# Shaping a nanobody against a DUF1830 protein

The target, a bacterial DUF1830 domain-containing protein: MISSFELWLETEEYETDLDVTDPCDNFCSIAVTLADGRRYAMNVWTFNFLPLARYDDNYDIREGQEPAKYVLPPDLFVERLDRATLETVIVDLLAKNLMNPNWLCQPD

The starting nanobody: QVQLQESGGGLVQPGGSLRLSCAASGFVSSINTMRWYRQAPGEEREFVAFIIRSYGTTNYADSVKGRFTISRDNGKNTLYLQMNSLKPEDTAVYFCVAVDNNARPSWGQGTQVTVSS

A model of the two together, with the target as the first chain:
């Protein structure tokens, strides 16, 4: 049985088609709300975003820039930041009981 | 709650520069990321730039790369957008958005940028 949930995806706040955004090189926040009202919030990166995340003020890796010596990780890495991929990932996390309790939103 | 106030918009000639500011107040310690969006009349909102508060990591829309720089003032909870080499197609209302640690966005009211001869 497929779990019922609502997915909020930050990148959908401004995107209208795939030509404007590369879903394989991105970062966003997501929220997953379960039928019982539990809401999980997490920072999600693509695997390809990680090397870009080492640079301040620059989305390209350019010669002469010194990369950061460390990067604090997101909550979740995925291949692509699109709705279909994230829904598949969330279904799998729920089925395996891998939703991290630390992602659970605090009450207002 | 987080409240956002943009400023620094105005009229500028092509090739000119402007610096936008977004001052955050309220429960600012809960802010995870901050972004700039823009919206021209009759168009949908488009992403401009973001910065991850904790890491300082930045990213830009292809249309503004090399011309715009996002930055922040750690002591003032203020986000900046330095816009250089402005073009008429940069004309829009620019919005600041903060997303908190619970993935809840807060929007500013916007500031108008107009680039024309």
């Amino acid at each position: 049985m497929i779990s019922s949930f609502e997915l909020w995806l930050e990148t959908e706040e401004y995107e209208t088609d795939l030509d404007v955004t590369d879903p394989c090189d991105n970062f966003c926040s997501i929220a997953v709300t379960l039928a019982d009202g539990r809401r999980y919030a997490m920072n999600v990166w693509t695997f390809n975003f990680l090397p870009l995340a080492r640079y301040d003020d620059n989305y390209d890796i350019r010669e002469g820039q010194e990369p950061a010596k460390y990067v604090l990780p997101p909550d979740l890495f995925v291949e692509r930041l699109d709705r279909a991929t994230l829904e598949t990932v969330i279904v799998d996390l729920l089925a395996k009981n891998l939703m991290n309790p630390n992602w659970l939103c605090q009450p207002d | 709650q987080v409240q956002l106030q943009e400023s620094g918009g105005g009229l500028v000639q092509p090739g000119g520069s402007l610096r936008l500011s977004c001052a955050a107040s309220g429960f600012v310690s809960s802010i995870n990321t901050m972004r700039w969006y823009r919206q021209a009349p009759g168009e949908e909102r488009e992403f401009v730039a973001f910065i991850i508060r904790s890491y300082g990591t930045t990213n830009y829309a292809d249309s503004v790369k090399g011309r715009f720089t996002i930055s922040r003032d750690n002591g003032k909870n203020t986000l900046y957008l330095q816009m250089n080499s402005l073009k008429p197609e940069d004309t829009a209302v620019y919005f600041c958005v903060a997303v908190d640690n619970n993935a809840r966005p807060s929007w500013g009211q916007g500031t108008q940028v107009t680039v024309s001869s």

The nanobody's CDR1 and CDR2 loops gather around target F27, with CDR2 extending toward W45, F49 and D57. CDR3 lies by target W8 and R39, while the framework covers target Y14. Numbering is sequential along each chain, not an antibody scheme, and every swap is in the binder.

All structures and outcomes here come from a prediction model, so real binding may differ.

## Around target F27 and W8

Problem: Binder N32 hydrogen-bonds to target N43, I52 rests on target F27 and W45, and G56 grazes target D56 and D57. What do N32D, I52V and G56R do together?

Solution: The mutant is predicted to be damaging, and the model cannot place it reliably. Lost packing at 52 or either new charge could be responsible.

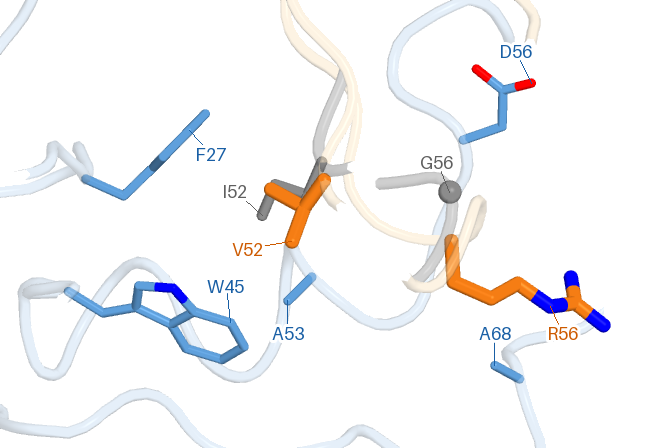
G56R and I52V near target F27, W45 and D56, with old side chains gray, new ones orange and target residues blue. Each close-up shows one of several predicted models, with close polar atoms joined by dashes; the text goes by what most predictions agree on, which may be fewer bonds.

Problem: Binder S54 has no lasting contact, and V99 only brushes target E10 and S29. Is there room for S54R and V99L?

Solution: The pair is predicted to be damaging and leaves the binding mode uncertain. The sparse original contacts do not explain why.

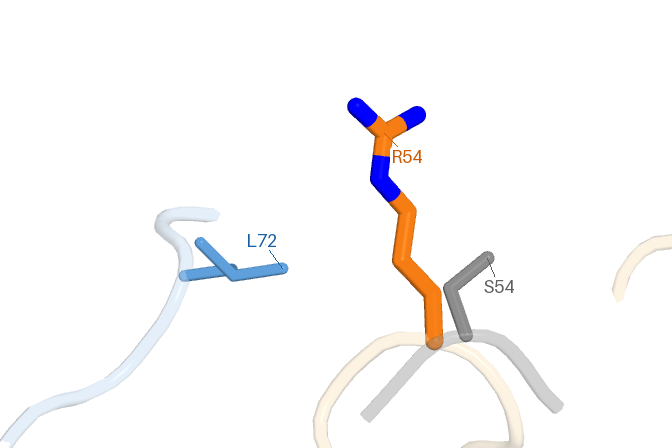
S54R beside target L72.

Problem: In CDR3, N102 lies against target C105 and bonds through its backbone to target R39, while P105 just reaches target W8. How do N102D and P105I fare?

Solution: They are predicted to be strongly advantageous, and this becomes the best design so far. D102 keeps the same contacts, while I105 nestles against target W8, E13 and Y14. Isoleucine filling this aromatic patch is the likelier cause, though neither swap is tested alone.

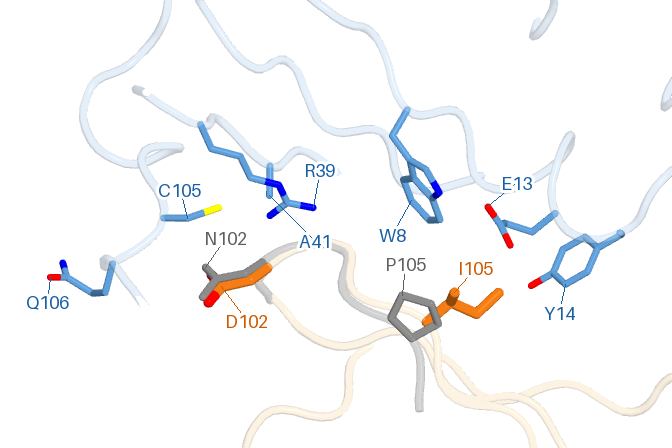
N102D and P105I with target W8, E13, Y14, R39 and C105.

## CDR1 and its neighbours

Problem: Binder R35 forms a salt bridge with target E10, lies against Y14 and F27, and bonds to the F27 backbone. Binder Y55 covers target Y70 and L72 and bonds to the L72 backbone. What follows from R35G and Y55D?

Solution: The change is predicted to be severely damaging, with no dependable pose. Glycine can replace none of arginine's side-chain interactions, which makes R35G the main suspect.

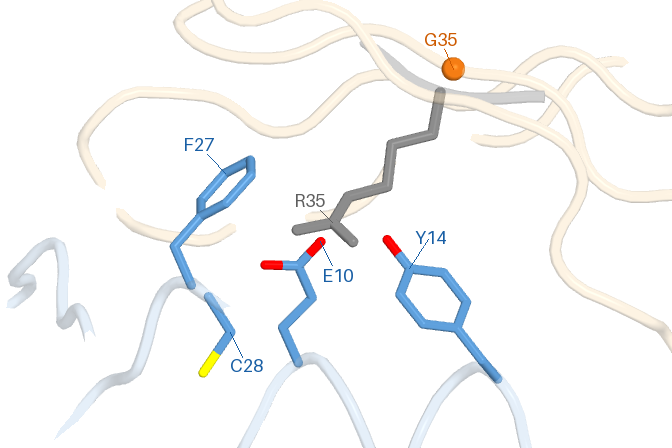
R35G, laid onto the earlier design's pose, with target E10, Y14 and F27.

Problem: Binder N32 bonds to target N43, V97 touches target Y14, and A103 sits on target W8 with a backbone bond to R39. What about N32Y, V97A and A103P?

Solution: This trio is predicted to be very damaging, and its placement is unclear. Proline lacks a backbone NH and may disturb the pairing with target R39, but the bulkier 32 or smaller 97 could also matter.

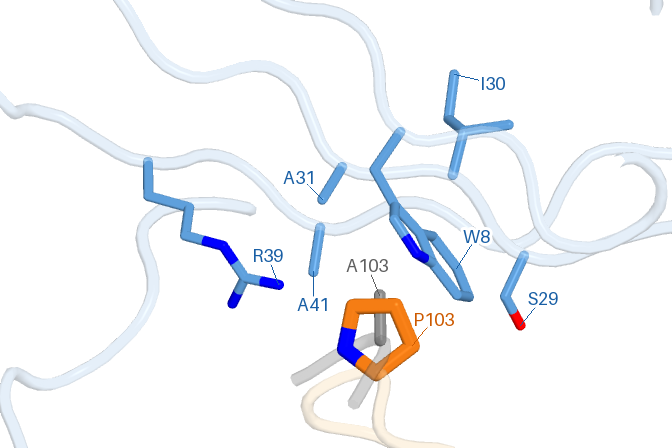
A103P near target W8 and R39.

Problem: Binder R35 pairs with target E10, and V99 now rests against that same glutamate. How does the site take R35S and V99I?

Solution: The mutant is predicted to be highly damaging and finds no convincing pose. Serine is short and neutral, so target E10 probably loses its charge partner. The larger isoleucine may add crowding.

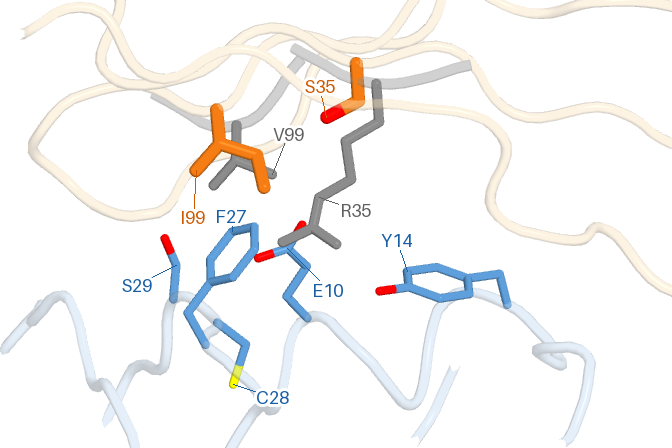
R35S and V99I with target E10, Y14 and F27.

Problem: Binder N32 meets target N43, and A103 meets target W8 and R39. Binder R104 forms a salt bridge with target D108 but also lies against the like-charged R39. What happens with N32E, A103M and R104F?

Solution: Together they are predicted to be severely damaging, leaving the complex ill-defined. Phenylalanine removes the repulsion but also the salt bridge, and methionine may not fit where alanine did. Blame cannot be assigned to one swap.

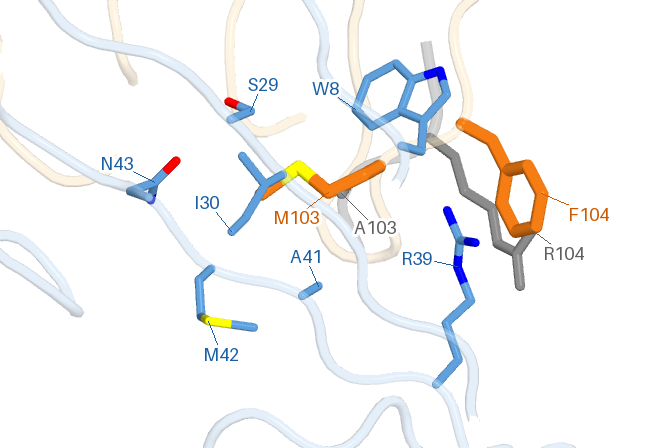
A103M and R104F near target W8, R39 and N43.

## The CDR2 face and the CDR3 edge

Problem: Binder F50 leans on target F27 and F49, and binder Y55 on target Y70 and L72. What do F50L and Y55W change?

Solution: They are predicted to be tolerated, and the best design so far stays. L50 contacts target P23 and F27, while W55 only skims target W45 and L72. Leucine seems to supply enough hydrophobic surface, and close packing at 55 looks dispensable.

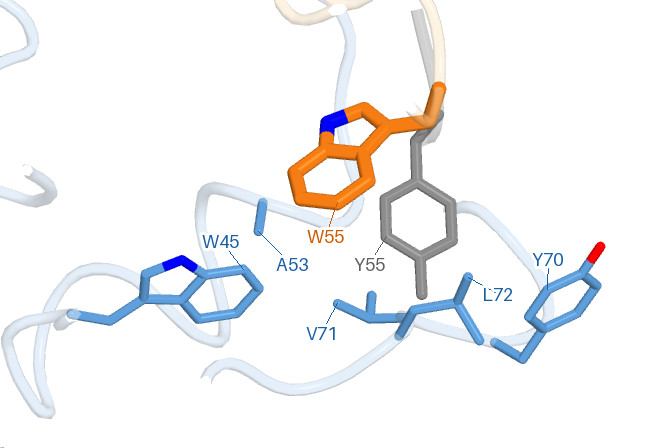
Y55W among target W45, Y70 and L72.

Problem: Binder T33 touches target F27, N59 hydrogen-bonds to target D57, and I105 fills the patch by target W8 and Y14. How do T33V, N59G and I105L compare?

Solution: This mutant is predicted to be tolerated, with no gain to carry forward. V33 and L105 keep their predecessors' contacts, as their similar sizes would suggest. G59 lets go of target D57, so that asparagine bond appears nonessential.

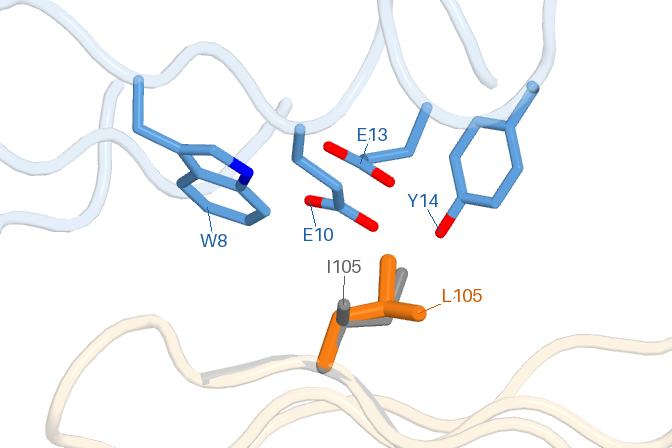
I105L with target W8, E13 and Y14.

Problem: Binder F50 contacts target F27 and F49, V99 contacts target E10, and R104 sits between target R39 and D108. What comes of F50Y, V99Y and R104E?

Solution: The combination is predicted to be very damaging, and no pose is trustworthy. Glutamate might suit target R39 but would repel D108. The tyrosines could also put a hydroxyl or a large ring where there is little space.

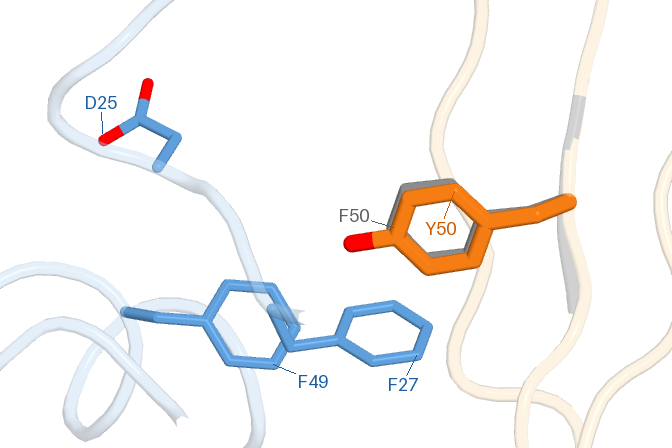
F50Y, laid onto the earlier design's pose, near target D25, F27 and F49.

Problem: Binder R35 and F50 both touch target F27, with R35 also reaching E10 and F50 reaching F49. What is the effect of R35S and F50D?

Solution: These swaps are predicted to be highly damaging, and the model settles on no clear arrangement. The mutant gives up the salt bridge and would press a charge against aromatic rings, either of which could be costly.

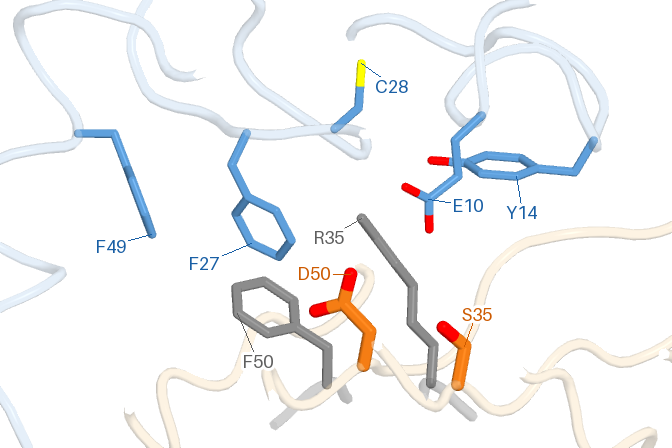
R35S and F50D with target E10, F27 and F49.

## The loop around target D57

Problem: Binder T57 brushes target A53 and Y55, N59 bonds to target D57, and D102 contacts target R39 and C105. What do T57I, N59K and the reversion D102N bring?

Solution: The mutant is predicted to be advantageous and becomes the best design so far. I57 settles on target W45 and A53. K59 forms a salt bridge with target D57 and bonds to the backbone of target L52 and Y55, a natural setting for lysine's positive tip. N102 keeps the old contacts, so the gain probably comes from CDR2.

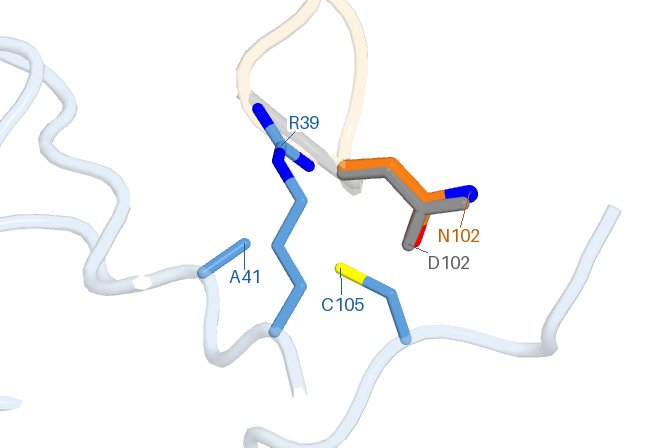
D102N beside target R39, A41 and C105.

Problem: Binder I57 rests on target W45 and A53, N102 on target C105, and I105 on target W8, E13 and Y14. Where do I57V, N102Y and I105L lead?

Solution: They are predicted to be damaging. V57 keeps target A53 but loses W45, while Y102 and L105 retain their contacts. Since L105 was part of a tolerated mutant, the shorter valine or bulky tyrosine is the likelier cause.

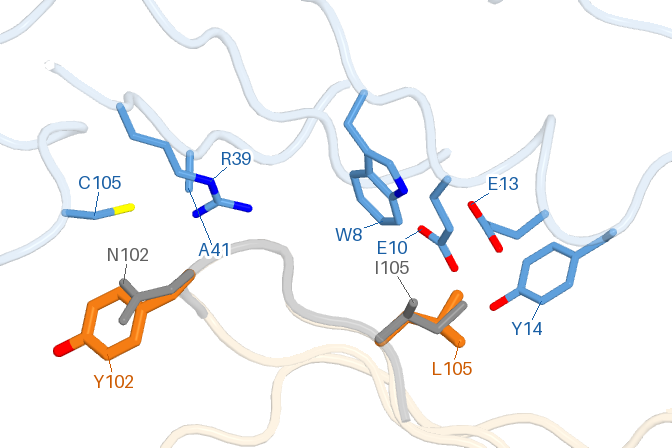
I105L and N102Y with target W8, Y14, R39 and C105.

Problem: Binder F50 now touches target F27, and binder Y55 lies on target V71 and L72. How do F50L and Y55Q perform?

Solution: The pair is predicted to be tolerated and is not carried forward. L50 holds on to target F27, while Q55 touches target W45 and L72 and bonds to the L72 backbone. Neither position seems to need an aromatic ring.

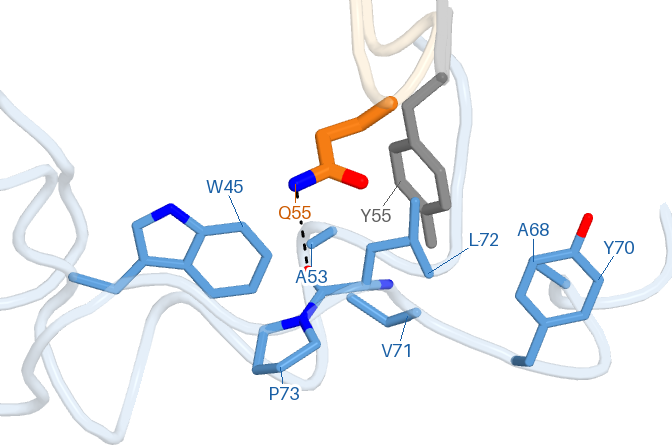
Y55Q near target W45, V71 and L72.

Problem: Binder K59 engages target D57 and the nearby backbone, and V97 sits on target Y14. What do K59M and V97M do?

Solution: This mutant is predicted to be severely damaging. M59 turns to target F27 and F49, giving up lysine's polar bonds. M97 only grazes target E10, and Y14 also loses its packing against binder R35, I105 and W107. Because glycine at 59 was tolerated earlier, disruption around Y14 may be a large part of the cost.

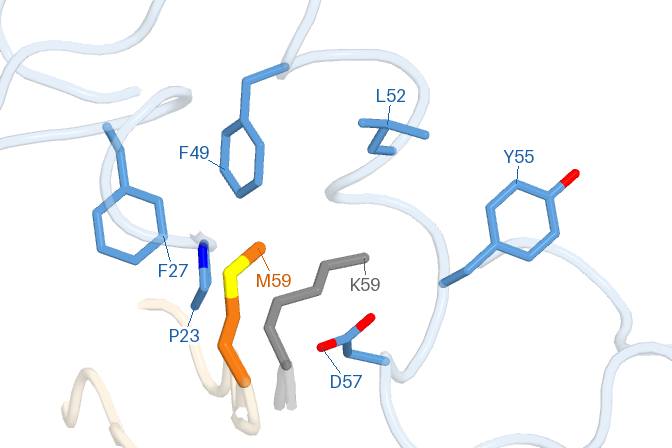
K59M among target F27, F49, L52, Y55 and D57.

## The patches at target L72 and E10

Problem: Binder S54 makes no regular contact, while binder Y55 rests on target V71 and L72. What happens when S54R and Y55D come together?

Solution: The pair is predicted to be advantageous, giving a new best design so far. R54 lies along target L72 and bonds to the backbone of L72 and P73, while D55 hardly touches L72. Binder T58 and I70 also gain bonds to target N58. Arginine's reach plausibly lets it take over this patch. Both swaps appeared in damaging mutants earlier, so their partners there, V99L and R35G, or the different background may explain those losses.

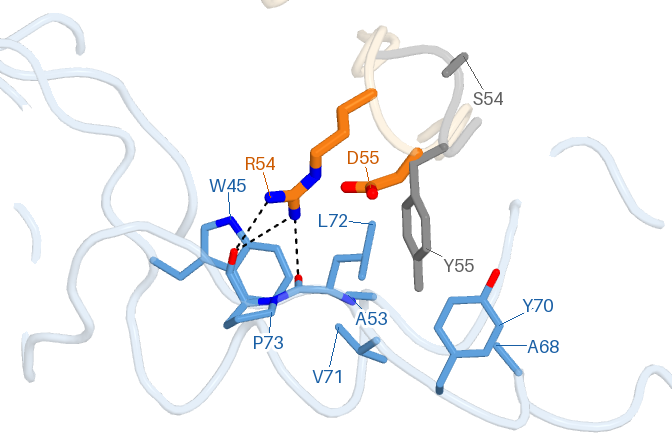
S54R and Y55D near target V71, L72 and P73.

Problem: Binder R35 bonds to target E10, Y14 and the backbone of C24 and F27, while V99 touches target E10. How do R35V and V99T fare?

Solution: They are predicted to be very damaging, and the nanobody shifts position. T99 gains a hydrogen bond to target E10, but V35 merely brushes Y14. A small neutral bond apparently cannot replace arginine's network.

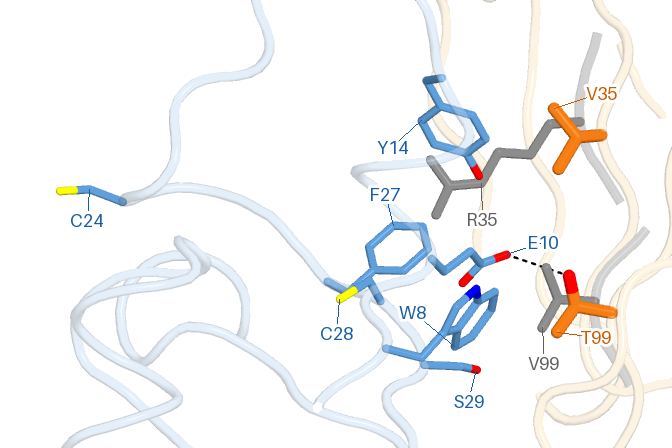
R35V and V99T with target E10, Y14, C24 and F27.

## What this target wants

The best design overall carries S54R, Y55D, T57I, N59K and P105I. It is predicted to be much better than the start, with a confidently modelled interface.

Its sequence: QVQLQESGGGLVQPGGSLRLSCAASGFVSSINTMRWYRQAPGEEREFVAFIIRRDGITKYADSVKGRFTISRDNGKNTLYLQMNSLKPEDTAVYFCVAVDNNARISWGQGTQVTVSS

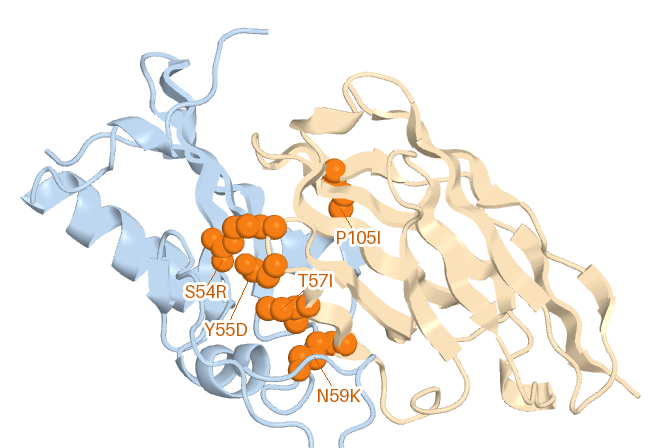
The final complex, with the target pale blue, the binder pale orange and side chains that differ from the start as orange spheres.

The predictions favor arginine at binder position 35, pairing with target E10 and bonding to the nearby backbone. Every mutant replacing it fares far worse, although each includes another swap. Around target W8 and Y14, they favor isoleucine or leucine at binder 105, supported by V97 and a small A103.

In CDR2, the predictions favor phenylalanine or leucine at 50 against the hydrophobic face around target F27, isoleucine at 57 on target A53, lysine at 59 for target D57, and arginine at 54 for the backbone around target L72. Binder 55 accepts varied side chains, and 102 works with asparagine or aspartate, probably because its hydrogen bond uses the backbone.

The models argue against stripping the charge from binder 35, placing a polar group at 50, or disturbing the packing on target Y14. Binder N32, I52, V99 and R104 are also best left alone, with the caveat that they change only in company with other swaps.